Interviewer: The target is a bacterial DUF2203 family protein: MERKERRYFTVEEARALVPRLRGLLIALQAEKRELDQLLGELRRLAPLAFLNGHGAQLERIEQRVAELTRSIREKVRVIHQLGVEVKDLDMGIVDFPSLRDGREVYLCWRVDEPTVAYWHDLDAGFRGRQPLEE

The starting binder is a nanobody: DVQLVESGGGLVQAGGSLRLSCAASGFTFSYYDMYWGRQAPGKGREWVSGIKAFLDNTAYASSVKGRFTISRDNAKNTLYLQMNNLKPEDTALYYCARSASGSDEPDYWGQGTQVTVSS

The two are predicted to dock like this:
Amino acid sequence: MERKERRYFTVEEARALVPRLRGLLIALQAEKRELDQLLGELRRLAPLAFLNGHGAQLERIEQRVAELTRSIREKVRVIHQLGVEVKDLDMGIVDFPSLRDGREVYLCWRVDEPTVAYWHDLDAGFRGRQPLEE
Amino acid sequence: DVQLVESGGGLVQAGGSLRLSCAASGFTFSYYDMYWGRQAPGKGREWVSGIKAFLDNTAYASSVKGRFTISRDNAKNTLYLQMNNLKPEDTALYYCARSASGSDEPDYWGQGTQVTVSS
């Protein structure tokens, strides 16, 4: 069993990663939307799998689902290797482990936001986040 | 064919533990959110716990939080439910279900495994 030391980010370190993370998260969001659409298509088409003409369509959809899944997992892995935690693929939310007055917290960023400007306690989540500038 | 096969149920005394398994086949397990639900005699289905496909985020019904732990092993195509500190009101048929990522509505579910908790 391997254990890795948790990386703690300062606000400036987290902000420095935003340009790289934005590119990854925008791509993740797009891939996740396409994946969700295709999985919906598979659910609709699965009862028709025994009818002529649907087998090739299902194969193409399944191939694309596999490609998207691999791509999503790789990007999530890259983000996790930076020490950043992906919390929501659809909204593009990530958390950066950090310290505030010696206490573990998360710096929280959504891809639509210009920079890292919020934090929350470990159990509070995105909805419980507070501005860094108080 | 999509199949979800639950196992690990049985009779256990209150305060005891059980580990349920759900073996998945006929689809690529790792693409889907997975859930445990239960149905007590004479009652409707109750959502128990869920785990997301890509982030392993977990959620629990308030009645089981702190006592039950959901997990998944994508290499083995298996979903698990560790049930600790069981109570008589946990007596039910337990079933697993899948849904498309980001959906709360299951599209396939298993036949279930019976859990009976005696006082």

Where on the target are we looking?

Designer: The site includes helical residues such as K32, L35, D36, L39, V65, T69, I72, R73 and V76, a strand from V86 to D88, and the loop residues L89 and D90. Numbering is sequential along each chain, with no antibody scheme. Every structure and outcome here is computed rather than measured, each effect coming from a comparison of predicted interfaces.

Interviewer: The first step is F54D, in the binder's CDR2. What happens?

Designer: Predicted binding is reduced, so the start remains the baseline, our best design so far. A large aromatic side chain becomes a small charged one, but neither design is placed reliably on the target, so contacts cannot explain the result.

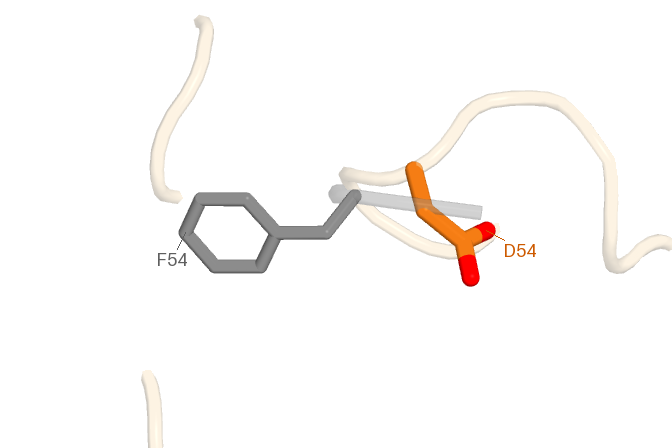
F54D with the old binder laid onto the new pose, the old side chain gray and the new orange; target residues, blue in close-ups, are too distant to be drawn here. These views use one predicted model apiece and draw its polar contacts as dashes; only those that persist from model to model count as bonds in the text.

Interviewer: And F54V at the same position?

Designer: That is also a poorer predicted binder. Valine keeps the hydrophobic character, which suggests that the size or shape of the ring matters too, though the pose is again uncertain.

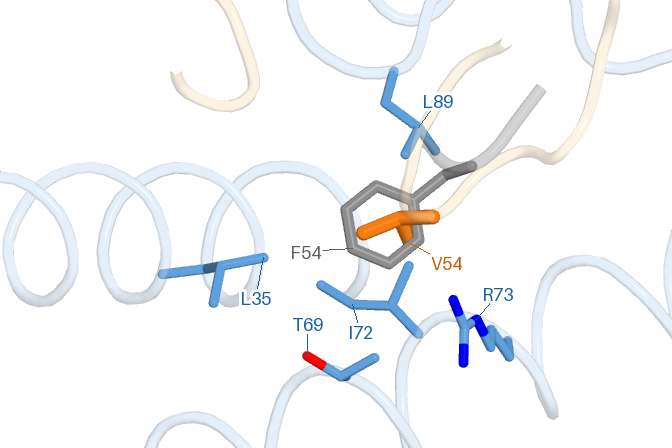
F54V with target residues L35, T69, I72, R73 and L89.

Interviewer: What about S30G, in CDR1?

Designer: Predicted affinity rises, and S30G enters the baseline. The complex now has a credible pose, in which the binder's G30 backbone hydrogen bonds to the target's R73. Glycine may allow a backbone shape that serine disfavors, although there is no dependable earlier pose for comparison.

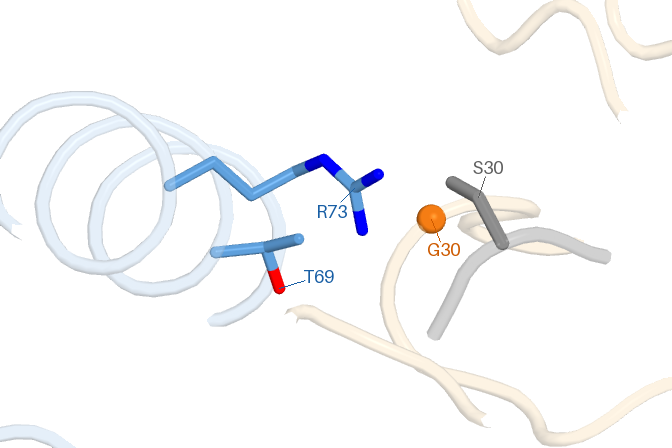
S30G with target residues T69 and R73.

Interviewer: The next step combines Y32F in CDR1 with L55Y in CDR2.

Designer: Predicted binding is improved, and both mutations are carried forward. The binder's Y32 only grazes the target's L39, and F32 has no consistent partner. Y55 keeps leucine's contacts with the target's V76, V86 and L89 and trades K87 for D88, so a broad ring plausibly suits this largely hydrophobic patch. Elsewhere, the binder's Y31, N57 and S101 pick up the target's T69, K87 and D36 respectively, while its T28 leaves the helix. This step alone cannot divide the credit.

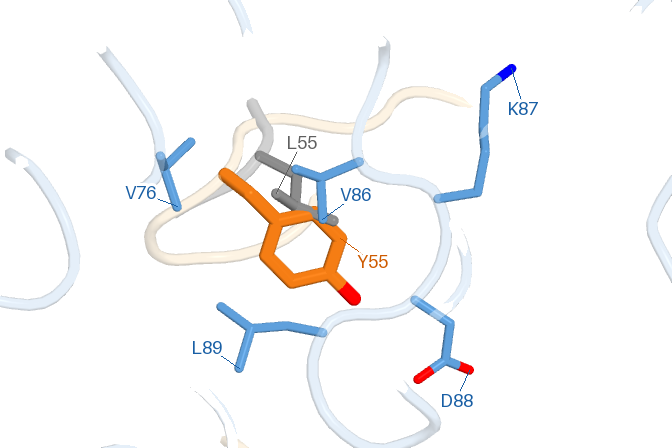
L55Y with target residues V76, V86, K87, D88 and L89.

Interviewer: What if Y55L restores the leucine while F32 stays?

Designer: Predicted affinity falls sharply, so Y55 stays. Leucine still lies against the target's V76, V86 and D88, but exchanges L89 for K87. The pose moves, and the binder's S101 loses its hydrogen bond to the target's K32. Tyrosine matters in this background, perhaps by steadying the binder's orientation.

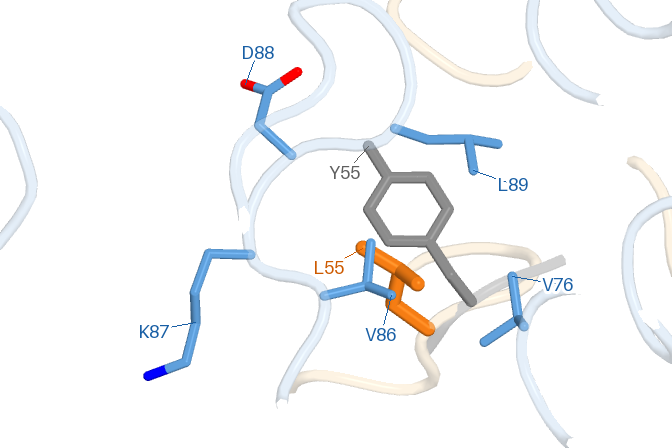
Y55L with target residues V76, V86, K87, D88 and L89.

Interviewer: How does N57I, also in CDR2, fare?

Designer: It is a far poorer predicted binder. The baseline's N57 rests against K87 on the target's strand, whereas the variant has no reliable placement. A branched, nonpolar side chain may fit this spot less well than a small amide.

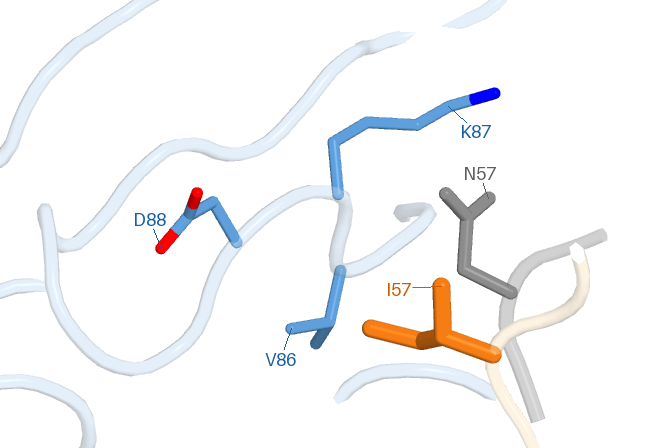
N57I with target residues V86, K87 and D88.

Interviewer: Moving to CDR3, what does S101K do?

Designer: It is predicted to diminish binding greatly. Serine hydrogen bonds to the target's K32 and D36. Lysine forms a salt bridge with D36 and touches L39, but also brings its positive charge near K32, and the binder's Y55 loses the target's V76. Repulsion and added bulk probably outweigh the salt bridge.

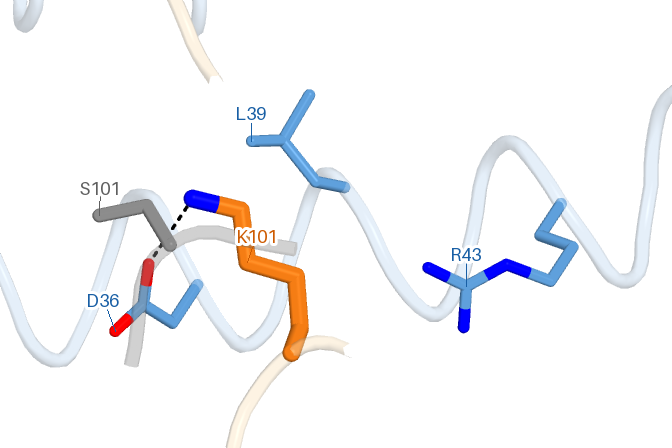
S101K with target residues D36, L39 and R43, the old binder laid onto the new pose.

Interviewer: What about the aromatic swaps Y31F and Y55W together?

Designer: Predicted binding is greatly reduced. In the baseline, Y31 sits against the target's L39, V65 and T69, and Y55 covers the patch around V86. The variant has no trustworthy pose. The missing hydroxyls or the larger ring at 55 could be responsible, and the pairing leaves that open.

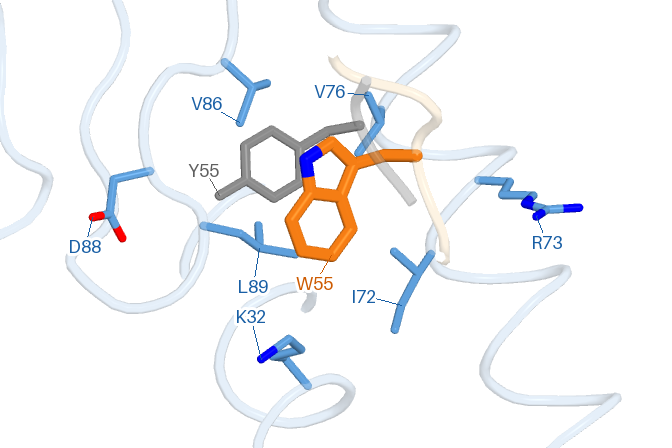
Y55W with target residues including I72, V76, V86 and L89.

Interviewer: And N57Y?

Designer: Predicted affinity falls a long way. Tyrosine meets the target's K87 just as asparagine does, while the binder's F54 loses contact with the target's K32. The larger residue may disturb CDR2, but such a modest contact change does not account well for so large a drop.

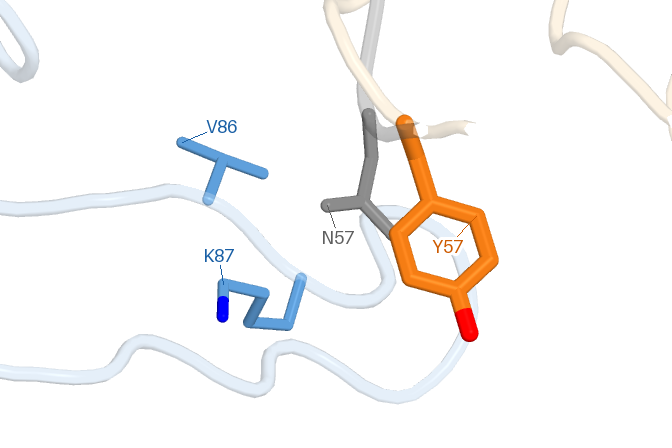
N57Y with target residues V86 and K87.

Interviewer: What comes of Y55K?

Designer: A much poorer predicted binder. Tyrosine's packing against the target's V76, V86, D88 and L89 gives way to an uncertain pose. Lysine could in principle pair with D88, but the other partners are hydrophobic and probably make poor neighbors for a charge.

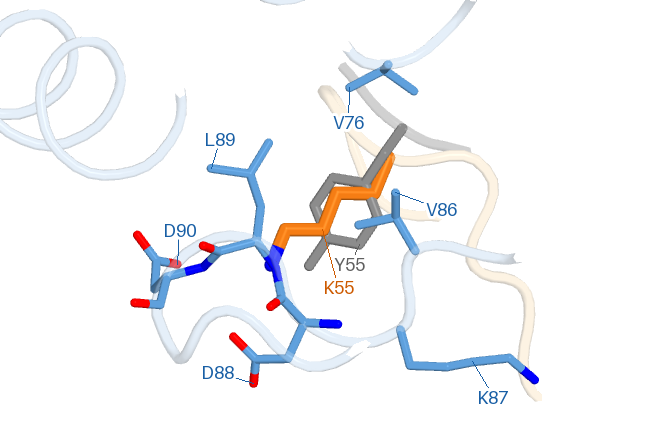
Y55K with target residues V76 and V86 through D90, the variant laid onto the earlier design's pose.

Interviewer: The next step pairs F54N with A100K in CDR3.

Designer: Together they are predicted to diminish binding severely. The baseline's F54 nestles among the target's K32, L35, T69 and R73, and its A100 just brushes the target's R43. The variant cannot be placed with confidence. Removing the ring and putting a positive charge near arginine are both plausible costs.

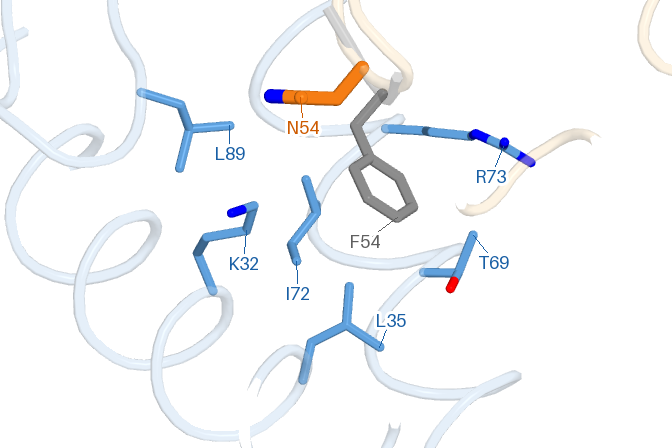
F54N with target residues K32, L35, T69, I72, R73 and L89, the variant laid onto the earlier design's pose.

Interviewer: How about Y31L with N57M?

Designer: Predicted affinity drops steeply. These mutations replace the binder's tyrosine against the target's L39, V65 and T69 and its asparagine against K87. No dependable pose emerges, so I cannot assign blame, though the earlier substitutions at 57 make N57M a suspect.

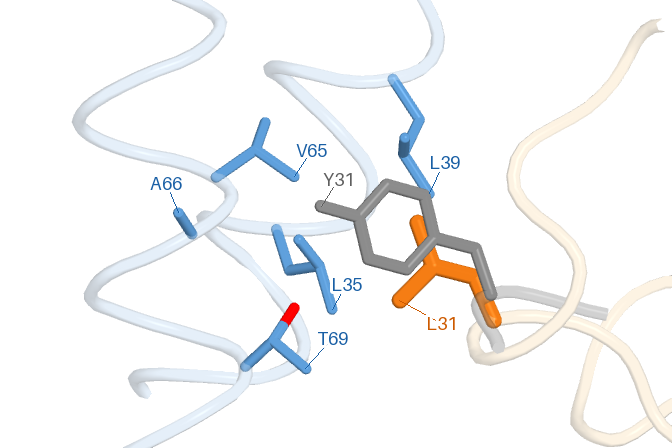
Y31L with target residues L35, L39, V65, A66 and T69.

Interviewer: Back in CDR3, what does S101G do?

Designer: Predicted binding is essentially unchanged, and the baseline keeps serine. Glycine gives up the hydrogen bonds to the target's K32 and D36, and the binder's G30, F54 and Y55 also shed contacts. Meanwhile its F32 and D107 gain the target's L39 and R43 respectively. Either serine's bonds contribute little or the new packing compensates.

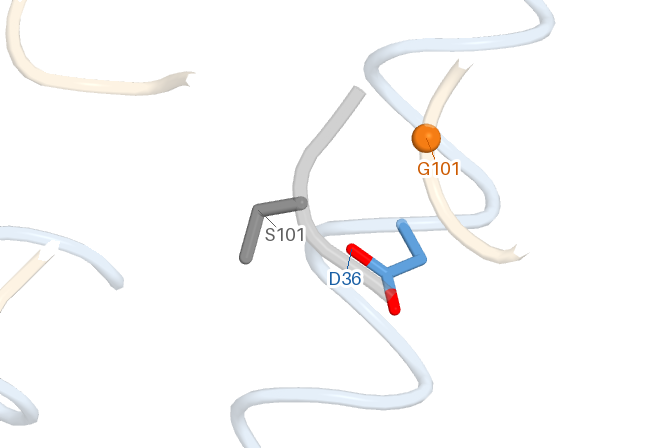
S101G with target residue D36, the old binder laid onto the new pose.

Interviewer: And Y31A on its own?

Designer: That is a better predicted binder, and it becomes the baseline. Where tyrosine presses on the target's L39, V65 and T69, alanine only skims L35 and T69. Its neighbors take over: the binder's T28 now meets V65 and T69, and F32 meets L39. My inference is that a small residue lets the rest of CDR1 settle against the helices. The gain comes even though G30 loses its bond to the target's R73, and Y55 its contacts with V76 and D88.

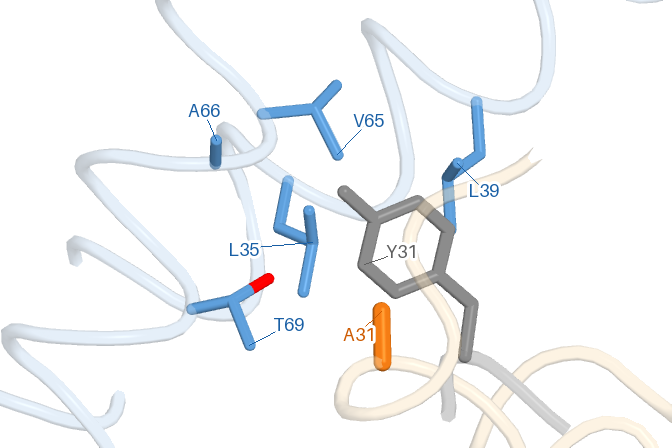
Y31A with target residues L35, L39, V65, A66 and T69.

Interviewer: From that baseline, what do T28W and A100M do?

Designer: Predicted binding is reduced. W28 keeps threonine's contact with the target's V65 and exchanges T69 for E62 and A66. M100 leans on the target's L39, which alanine hardly reaches, and Y55 regains D88. The contacts do not explain the loss, a reminder that added packing need not mean a better fit.

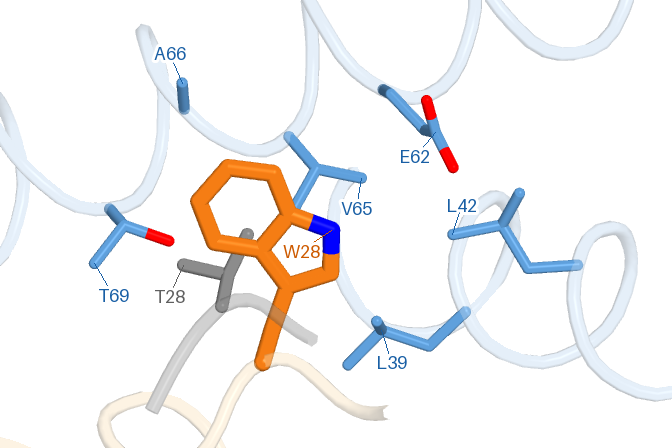
T28W with target residues L39, L42, E62, V65, A66 and T69.

Interviewer: What does N57I do with A31 in place?

Designer: Predicted affinity falls, though less than it does with Y31. Asparagine lightly touches the target's V86 and K87, and isoleucine only K87. The binder's A100 gains the target's L39, but F54 loses its packing against R73, and S101 its backbone bond to K32. Position 57 may therefore act through the shape of the loop more than through direct contact.

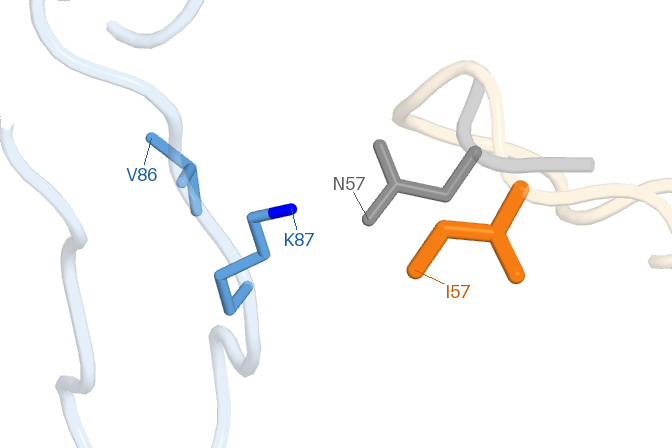
N57I with target residues V86 and K87.

Interviewer: And Y55L in this background?

Designer: Predicted binding is about the same, so Y55 stays. Leucine retains tyrosine's contacts with the target's V86, K87 and L89 and adds V76 and D88. The same mutation is very costly alongside Y31, where leucine misses L89 and the pose shifts. A31 seems to seat the binder so that either side chain can cover the patch.

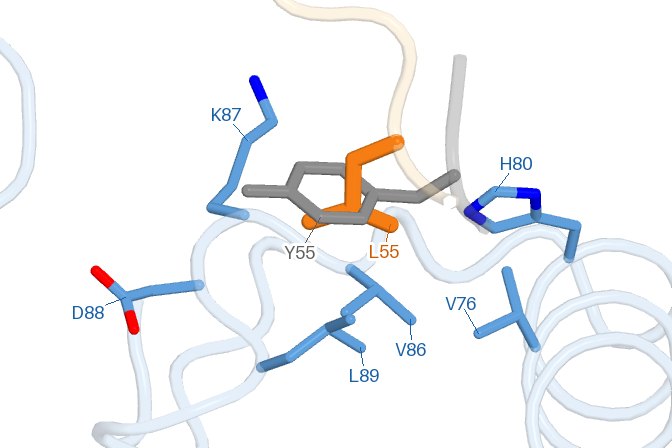
Y55L with target residues V76, H80, V86, K87, D88 and L89.

Interviewer: What about G30L together with F54H?

Designer: That is a far poorer predicted binder. In the baseline, G30 just reaches the target's T69, while F54 is surrounded by K32, L35, T69, I72, R73 and L89. The variant's pose is unreliable. Leucine may strain CDR1, and the smaller, more polar histidine may fill the pocket badly, but the effects cannot be separated.

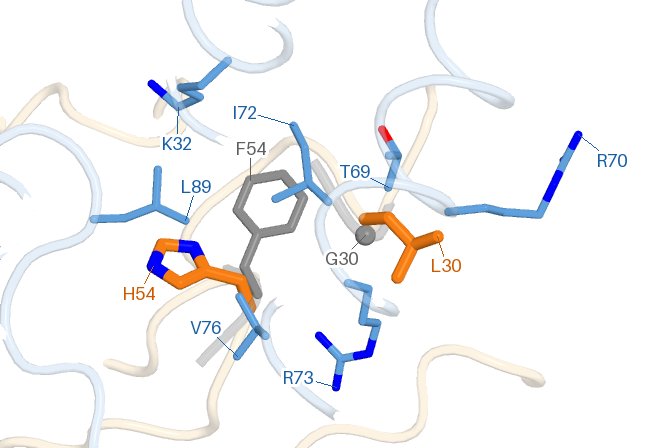
F54H and G30L with target residues including K32, T69, I72 and R73, the variant laid onto the earlier design's pose.

Interviewer: Which design ranks highest overall?

Designer: The one carrying S30G, Y31A, Y32F and L55Y, a far better predicted binder than the start, with a confidently modelled interface. Its sequence is: DVQLVESGGGLVQAGGSLRLSCAASGFTFGAFDMYWGRQAPGKGREWVSGIKAFYDNTAYASSVKGRFTISRDNAKNTLYLQMNNLKPEDTALYYCARSASGSDEPDYWGQGTQVTVSS

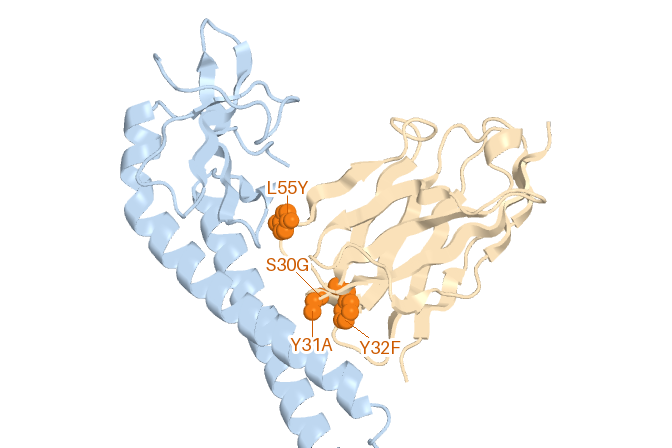
The whole final complex, with the target pale blue, the binder pale orange and the side chains that differ from the start as orange spheres.

Interviewer: So what does this target want from a binder?

Designer: The predictions favor an interface built around CDR2. The binder's F54 fills the pocket lined by the target's L35, I72 and L89 and makes a backbone hydrogen bond to R73. The binder's D56 forms a salt bridge with that same arginine, though no step tests it. Position 55 suits a side chain that can pack against the target's V86 and L89: tyrosine serves in both backgrounds, and leucine matches it only alongside A31. At 57, asparagine is preferred to every alternative tried.

In CDR1, the predictions favor glycine at 30 and alanine at 31, with T28 and F32 lying against the target's helices. In CDR3, position 101 suits a small residue, either serine or glycine. They argue against replacing F54 with something smaller or more polar, putting a positive charge at 55, adding bulk at 57, or placing lysine at 101 beside the target's K32.